Fitting a nanobody to a BppU N-terminal domain-containing protein

The surface this nanobody covers on its target, a BppU N-terminal domain-containing protein, is made of beta strands and neighbouring loops. The strands present a mixture of hydrophobic, polar and charged side chains, and one of the loops offers a tyrosine, an alanine and a serine in a row.

The target sequence is: MAVTVKSAENFSIDQGADFSRTLTVTTDGTTAYDISGLTLQAQMRKSYASTAATTFTCTIVSGTAGTYKLELTDVVTAALDGDTRYVYDVELILADSTIEKVHHGIITVNAEATKI

The starting nanobody is: QVQLVESGGGLVQAGGSLRLSCAASGSISSFDAIGWYRQAPGKQRELVAVIFYSDLTDYADSVEGRSTISSDNAKNTVYLQLSSLKPEDTAVYYCNAVNRGHISTGEVYEYWGQGTQVTVSS

Structure prediction before any mutation:
Amino acid sequence: MAVTVKSAENFSIDQGADFSRTLTVTTDGTTAYDISGLTLQAQMRKSYASTAATTFTCTIVSGTAGTYKLELTDVVTAALDGDTRYVYDVELILADSTIEKVHHGIITVNAEATKI
Amino acid sequence: QVQLVESGGGLVQAGGSLRLSCAASGSISSFDAIGWYRQAPGKQRELVAVIFYSDLTDYADSVEGRSTISSDNAKNTVYLQLSSLKPEDTAVYYCNAVNRGHISTGEVYEYWGQGTQVTVSS
Repeated sequence: MAVTVKSAENFSIDQGADFSRTLTVTTDGTTAYDISGLTLQAQMRKSYASTAATTFTCTIVSGTAGTYKLELTDVVTAALDGDTRYVYDVELILADSTIEKVHHGIITVNAEATKI
Repeated sequence: QVQLVESGGGLVQAGGSLRLSCAASGSISSFDAIGWYRQAPGKQRELVAVIFYSDLTDYADSVEGRSTISSDNAKNTVYLQLSSLKPEDTAVYYCNAVNRGHISTGEVYEYWGQGTQVTVSS
């Protein structure tokens, strides 16, 4: 039986800009799950079946509050395909080494409007 | 081990409509994504529409505004409604279902149906 709930979160990434998004791991959608000392892994890809993936940097913000950040640098976001939708998911590795998927969704990558 | 069976294809006149069905041998709510691809003779297979576990949907530009993907979990079936059909929609339409395994293992479980022919005549 899973100890966290998998939440759907959609967001946009602007091509060529730093990206950061804070998310919360919960047990039921509202009750924070303590993620102190645990590992999060996250990737985005054009489809779930695609072998090509972009890996997020995951950083715990407050372990007891269940909060963490997903981050990409501007160099990484510049390499994404603009005006394209990607899928992503986030995995939490629990203390007993079981893996739970905590977030998923669609990412829209907005193309750069200005080209220099 | 999952089987996907498409139905609802056939011959239709331009401007007409069809509803394609993809019946799964197991629960469709267990997949991360279920969708429809199509392949015309001499062309690469292309995405038509996909529905995600969270009921989010996405469509290829070529069918946006004239297609709807939906699911019926009780029947383990995903539907693709196509309207305003054009001769260029002629293709074999394939159902696809995907589970993404763990990031650390890189595993993906992908299933395809046998395809159903859609032919649009003028």

All structures and effects on binding here come from computation, not from measurement. Residues are numbered sequentially along each chain, without an antibody numbering scheme.

All three binding loops of the starting nanobody reach the target. In CDR1, D32 forms salt bridges with target K6 and K101. In CDR2, F52 lies against target Y48, V87 and I106, while D58 pairs with target R85. In CDR3, V98 and R100 meet the target's Y48 loop, and I103 rests on the strands at target Q41, A42, Q43 and E91. Each mutant is made from the best design so far and compared with it, and substitutions always refer to the binder.

R100P, in CDR3, is predicted to weaken binding. The arginine lies against target R45 and Y48 and hydrogen bonds to the backbone of target Y48 and S50, although it also brings its positive charge close to that of R45. The mutant cannot be placed reliably on the target, so its contacts are unknown. Proline cannot donate those hydrogen bonds and also restricts the backbone, and either could account for the loss.

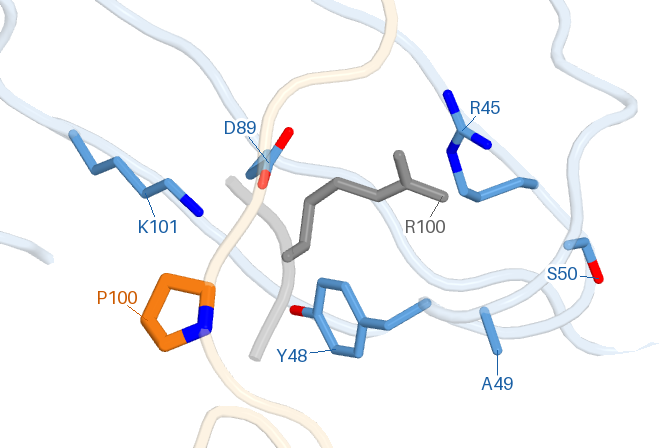
R100P laid onto the earlier design's pose near target R45, Y48 and S50, with the old side chain in gray, the new one in orange and target residues in blue. Only one of the repeated predictions is pictured each time, with dashes for its possible hydrogen bonds; the text follows the consensus of the predictions, so the two can differ.

V98F is expected to hurt binding badly. The compact valine in CDR3 sits against target Y48 and A49, and no dependable binding geometry emerges with phenylalanine in its place. Both side chains are hydrophobic, so a reasonable guess is that the ring is too large for the space beside the target loop.

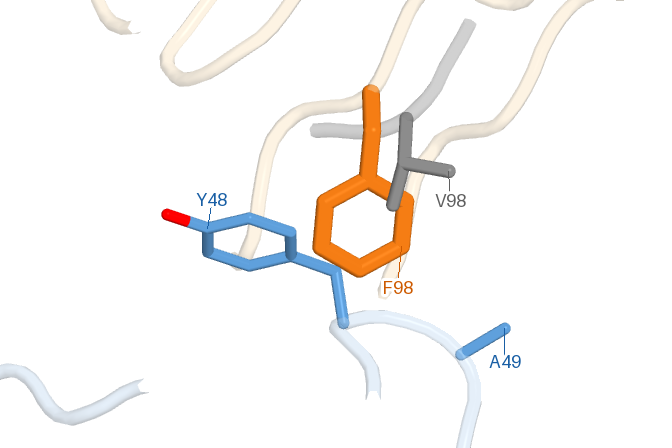
V98F beside target Y48 and A49.

For the double mutant R100Y/G101V, the prediction is much weaker binding. It removes the arginine that bonds to the target backbone and adds a branched side chain where glycine only grazes target E91 and K101. The modelled complex is too uncertain to read. Losing the arginine or the flexibility of glycine could be responsible, but the two effects cannot be separated. The starting nanobody remains the best design so far.

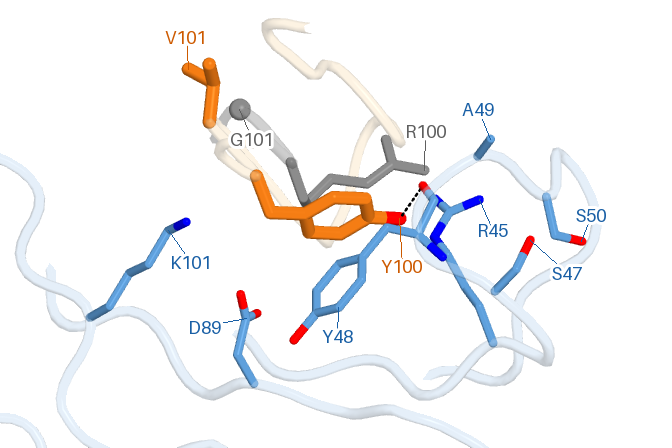
R100Y/G101V with target R45, Y48, S50, D89 and K101.

F52L, in CDR2, is predicted to strengthen binding. Leucine touches the same target residues as phenylalanine: Y48, V87 and I106. Elsewhere, binder L56 gains contact with target A8, and binder A33 loses contact with target Y48. A smaller, more flexible side chain may settle more comfortably on this hydrophobic patch, though the contacts alone do not establish that. The substitution is carried forward.

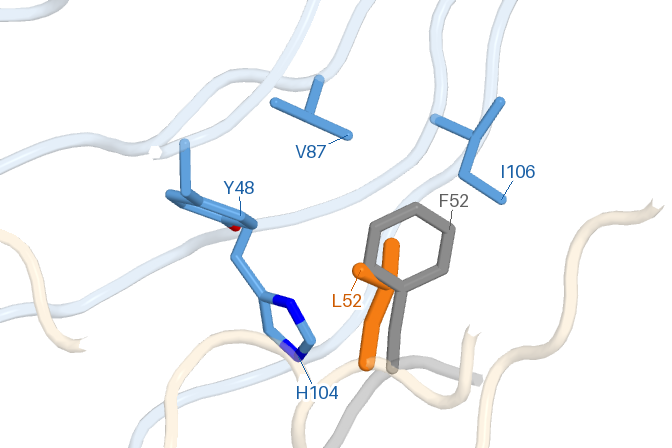
F52L among target Y48, V87, H104 and I106.

With D32S/L52Y, binding is predicted to strengthen greatly. Serine keeps the aspartate's contact with target Y48 but gives up the salt bridges to target K6 and K101. Tyrosine covers target Y48, V87 and I106, as leucine does. Binder S54 now rests against target H104, while binder D58 loses contact with target I106 and the backbone of binder R100 loses a hydrogen bond to target K101.

Exposed salt bridges may repay little of the cost of stripping water from their charges, and tyrosine may suit a hydrophobic patch with polar surroundings. Neither substitution is tested alone, so the credit belongs to the pair. Both enter the best design so far.

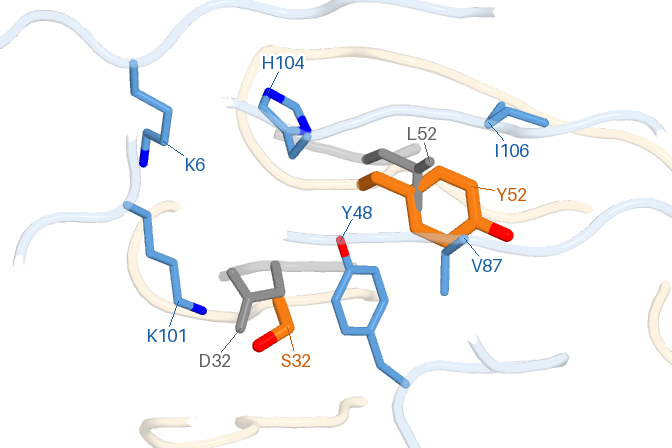
D32S/L52Y with target K6, Y48, V87, K101 and I106.

I103R, in CDR3, is expected to hurt binding severely. Isoleucine lies across target Q41, A42, Q43 and E91, and its backbone hydrogen bonds to E91. Arginine might seem a natural partner for that glutamate, but the mutant has no trustworthy placement on the target. The site may prefer a compact hydrophobic side chain to a long, charged one.

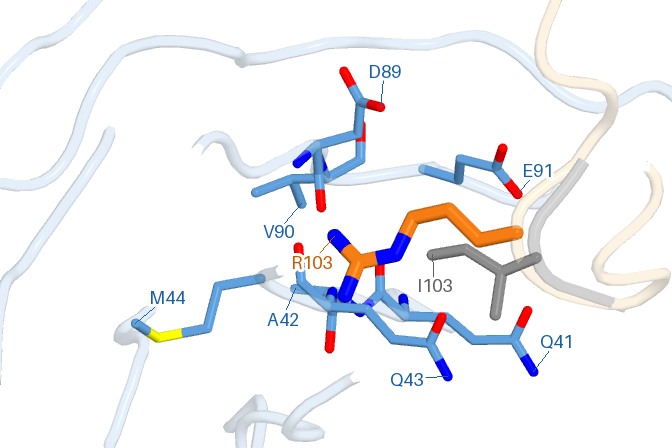
I103R laid onto the earlier design's pose, near target Q41, A42, Q43 and E91.

R100S is predicted to weaken binding by a large margin. Serine still touches target Y48, but the contact with target R45 and the hydrogen bonds to the backbone of target Y48 and S50 disappear. A new backbone hydrogen bond from binder G101 to target K101 does not compensate. The arginine's reach and hydrogen bonding appear to be worth more than relief from the nearby positive charge.

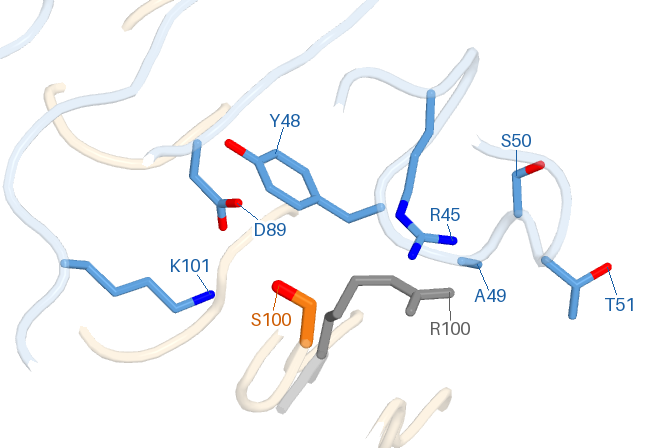
R100S with target R45, Y48, S50 and K101.

R100Q is expected to hurt binding. Glutamine is longer than serine and can donate hydrogen bonds, yet it too keeps only the contact with target Y48. Binder D55 replaces S54 as the hydrogen bond partner of target H104, binder D58 regains target I106, and the backbone of binder G101 bonds to target K101. These adjustments apparently cannot replace the arginine's hold on the target loop, and R100 stays.

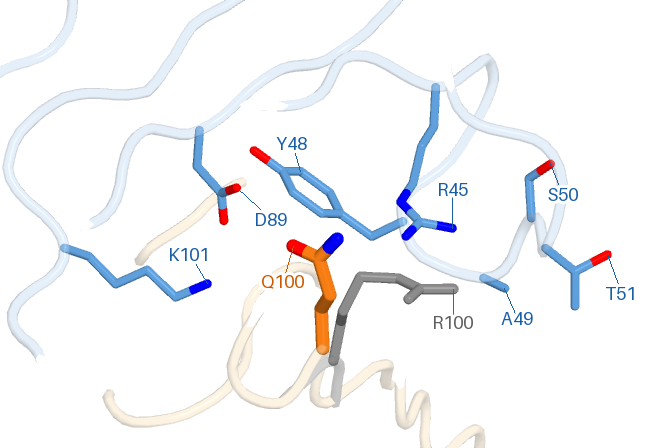
R100Q near target R45, Y48, S50 and K101.

S54V, in CDR2, is expected to help binding. Serine touches and hydrogen bonds to target H104, whereas valine makes no lasting contact with the target. The gains appear among its neighbours: binder D55 hydrogen bonds to target H104, binder Y53 meets target D89, and binder D58 meets target I106. A salt bridge between binder D61 and target R85 is lost. Valine probably acts indirectly, by changing how CDR2 sits, which shows why the surroundings of a substitution deserve attention. This mutant becomes the best design so far.

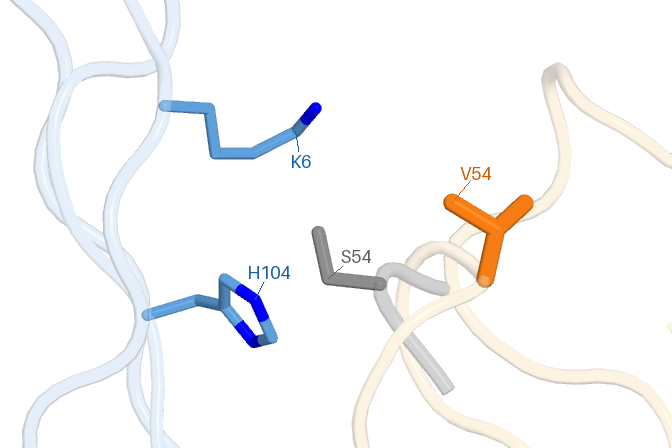
S54V with target K6 and H104.

I103R, now made in the design carrying V54, is predicted to weaken binding. Here the arginine keeps the isoleucine's contacts with target Q41, A42, Q43 and E91, along with the backbone hydrogen bond, and binder A33 gains contact with target Y48. The contacts therefore do not explain the loss. No salt bridge to target E91 appears, so one possibility is that the charge is partly shielded from water without a good partner. Isoleucine is retained.

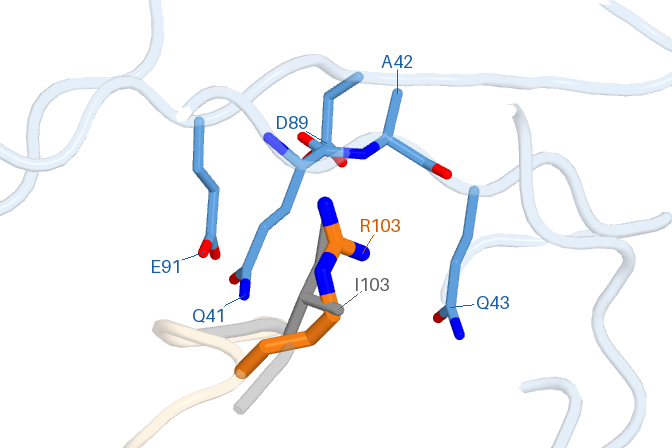
I103R with target Q41, A42, Q43, D89 and E91.

Y53W leaves predicted binding about the same. Both of these CDR2 rings touch target K6, Y48 and H104. Tyrosine also touches and hydrogen bonds to target D89, whereas tryptophan reaches target K101, hydrogen bonds to target Y48 and makes a backbone hydrogen bond to target K6. In CDR3, H102 gains a hydrogen bond to target E91 as G101 loses its bond to target K101. The exchange seems roughly even, and tyrosine stays.

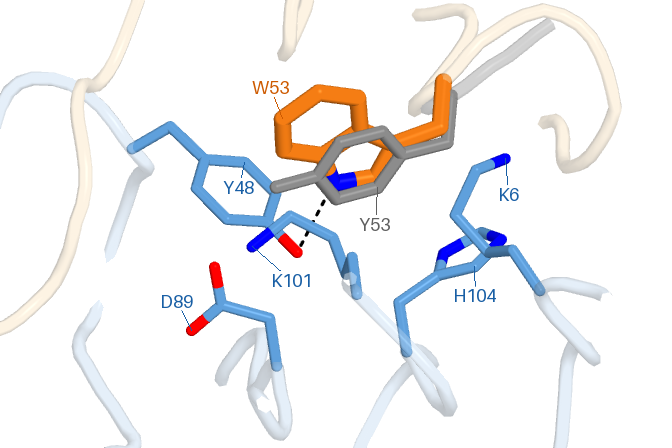
Y53W among target K6, Y48, D89, K101 and H104.

S32N, in CDR1, is expected neither to help nor to hurt appreciably. Asparagine rests against target Y48 just as serine does. Binder R100 no longer packs against that tyrosine, and binder G101 loses its backbone hydrogen bond to target K101, with no evident net cost. Either small, neutral polar residue seems acceptable here, and the design keeps serine.

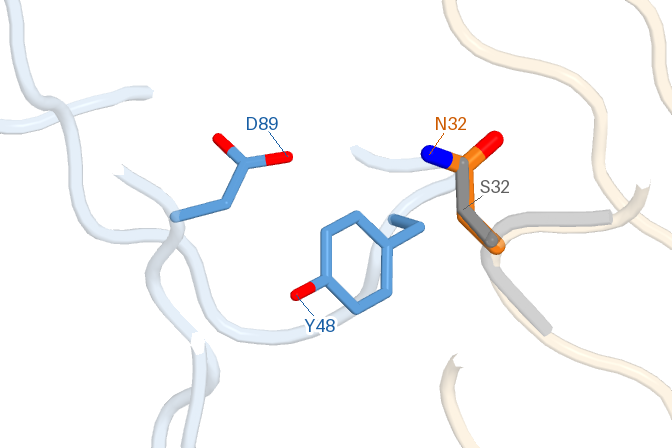
S32N near target Y48 and D89.

Predicted binding is essentially unchanged by E110I. This CDR3 glutamate only brushes target A49, while isoleucine makes fuller contact with it, and binder D55 also settles against target H104. A little extra hydrophobic contact at the margin of the interface seems to be worth little, and the substitution is not kept.

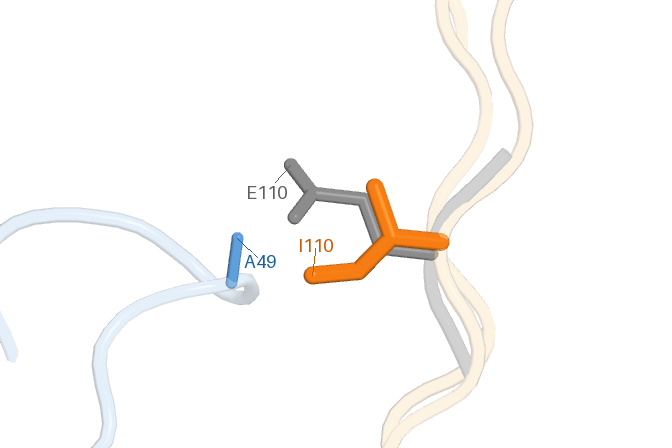
E110I beside target A49.

Y53D is predicted to weaken binding. Aspartate forms a salt bridge with target K6 and still touches target H104, and binder D61 recovers its salt bridge with target R85. However, the ring's contacts with target Y48 and D89 are gone, including the hydrogen bond to D89. Since tryptophan is tolerated without that bond, broad aromatic packing is the likelier need at this position. Bringing a negative charge near target D89 may add to the cost.

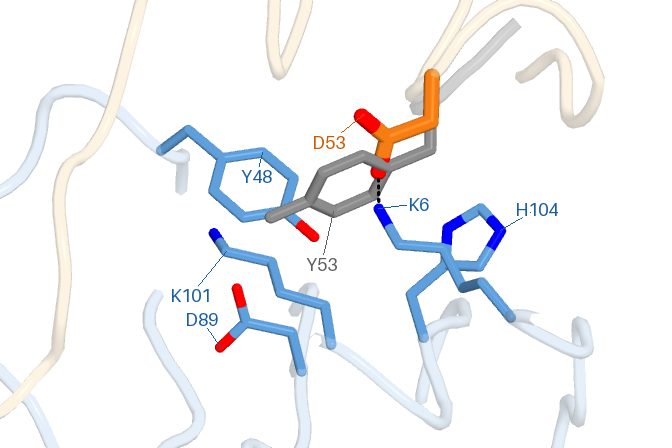
Y53D among target K6, Y48, D89, K101 and H104.

D58S, in CDR2, makes no clear difference to predicted binding. Aspartate touches target R85 and I106 and forms a salt bridge with R85, while serine offers just a hydrogen bond to that arginine. Binder D61 gains a salt bridge with the same target residue, which may make up the difference. The best design so far keeps D58.

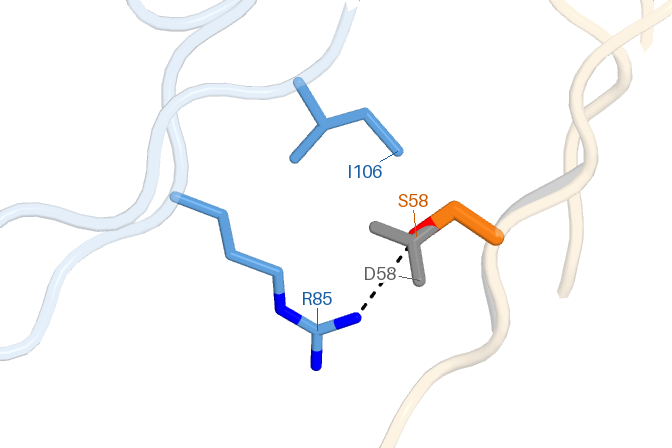
D58S with target R85 and I106.

R100I/I103L is expected to hurt binding greatly. Leucine at binder position 103 preserves the contacts with target Q41, A42, Q43 and E91, including the backbone hydrogen bond. Isoleucine at binder position 100 touches only target Y48, losing target R45 and the hydrogen bonds to the loop backbone. Binder V108 gains contact with target A49. The single substitutions at position 100 make the missing arginine the likelier cause, although a cost from leucine cannot be excluded. Neither substitution is kept.

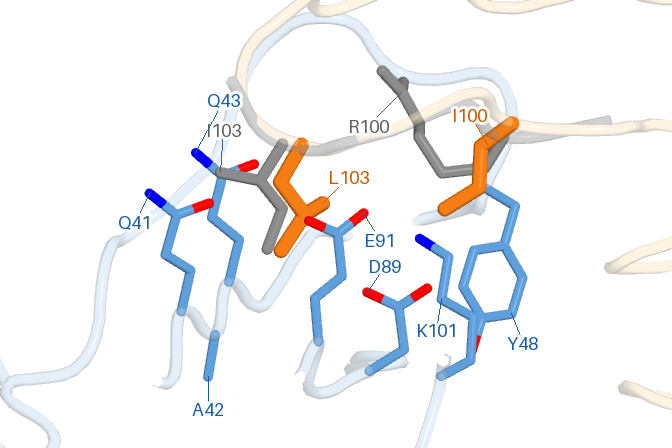
R100I/I103L with target Q41, A42, Q43, Y48 and E91.

The best design overall is D32S/F52Y/S54V relative to the starting nanobody. It is predicted to bind much more strongly than the start, and its interface is modelled with confidence.

Its sequence is: QVQLVESGGGLVQAGGSLRLSCAASGSISSFSAIGWYRQAPGKQRELVAVIYYVDLTDYADSVEGRSTISSDNAKNTVYLQLSSLKPEDTAVYYCNAVNRGHISTGEVYEYWGQGTQVTVSS

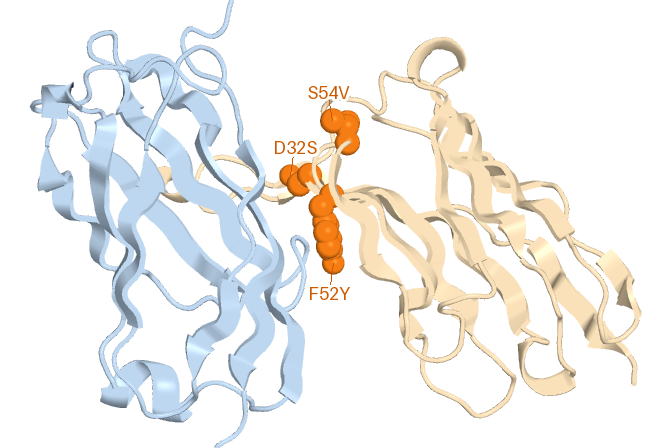
The whole final complex, with the target in pale blue, the binder in pale orange and the side chains that differ from the start as orange spheres.

Against this target, the predictions favor a binder that surrounds target Y48 while covering the adjoining strands. In CDR3, they favor a compact valine at 98, an arginine at 100 that hydrogen bonds to the backbone of target Y48 and S50, and an isoleucine at 103 lying across target Q41 to Q43 and E91. In CDR2, they favor a side chain at 52 that covers target Y48, V87 and I106, with the best result coming from tyrosine together with serine at CDR1 position 32. Binder position 53 suits a large aromatic ring, and valine is preferred to serine at 54, with binder D55 bonding to target H104. Binder positions 58 and 110 tolerate the alternatives tried, as does 32 when serine becomes asparagine.

The predictions argue against a bulky ring at binder position 98, arginine at 103, and trading the ring at 53 for a salt bridge. Most consistently, they argue against replacing binder R100, even though it sits beside a positive charge on the target.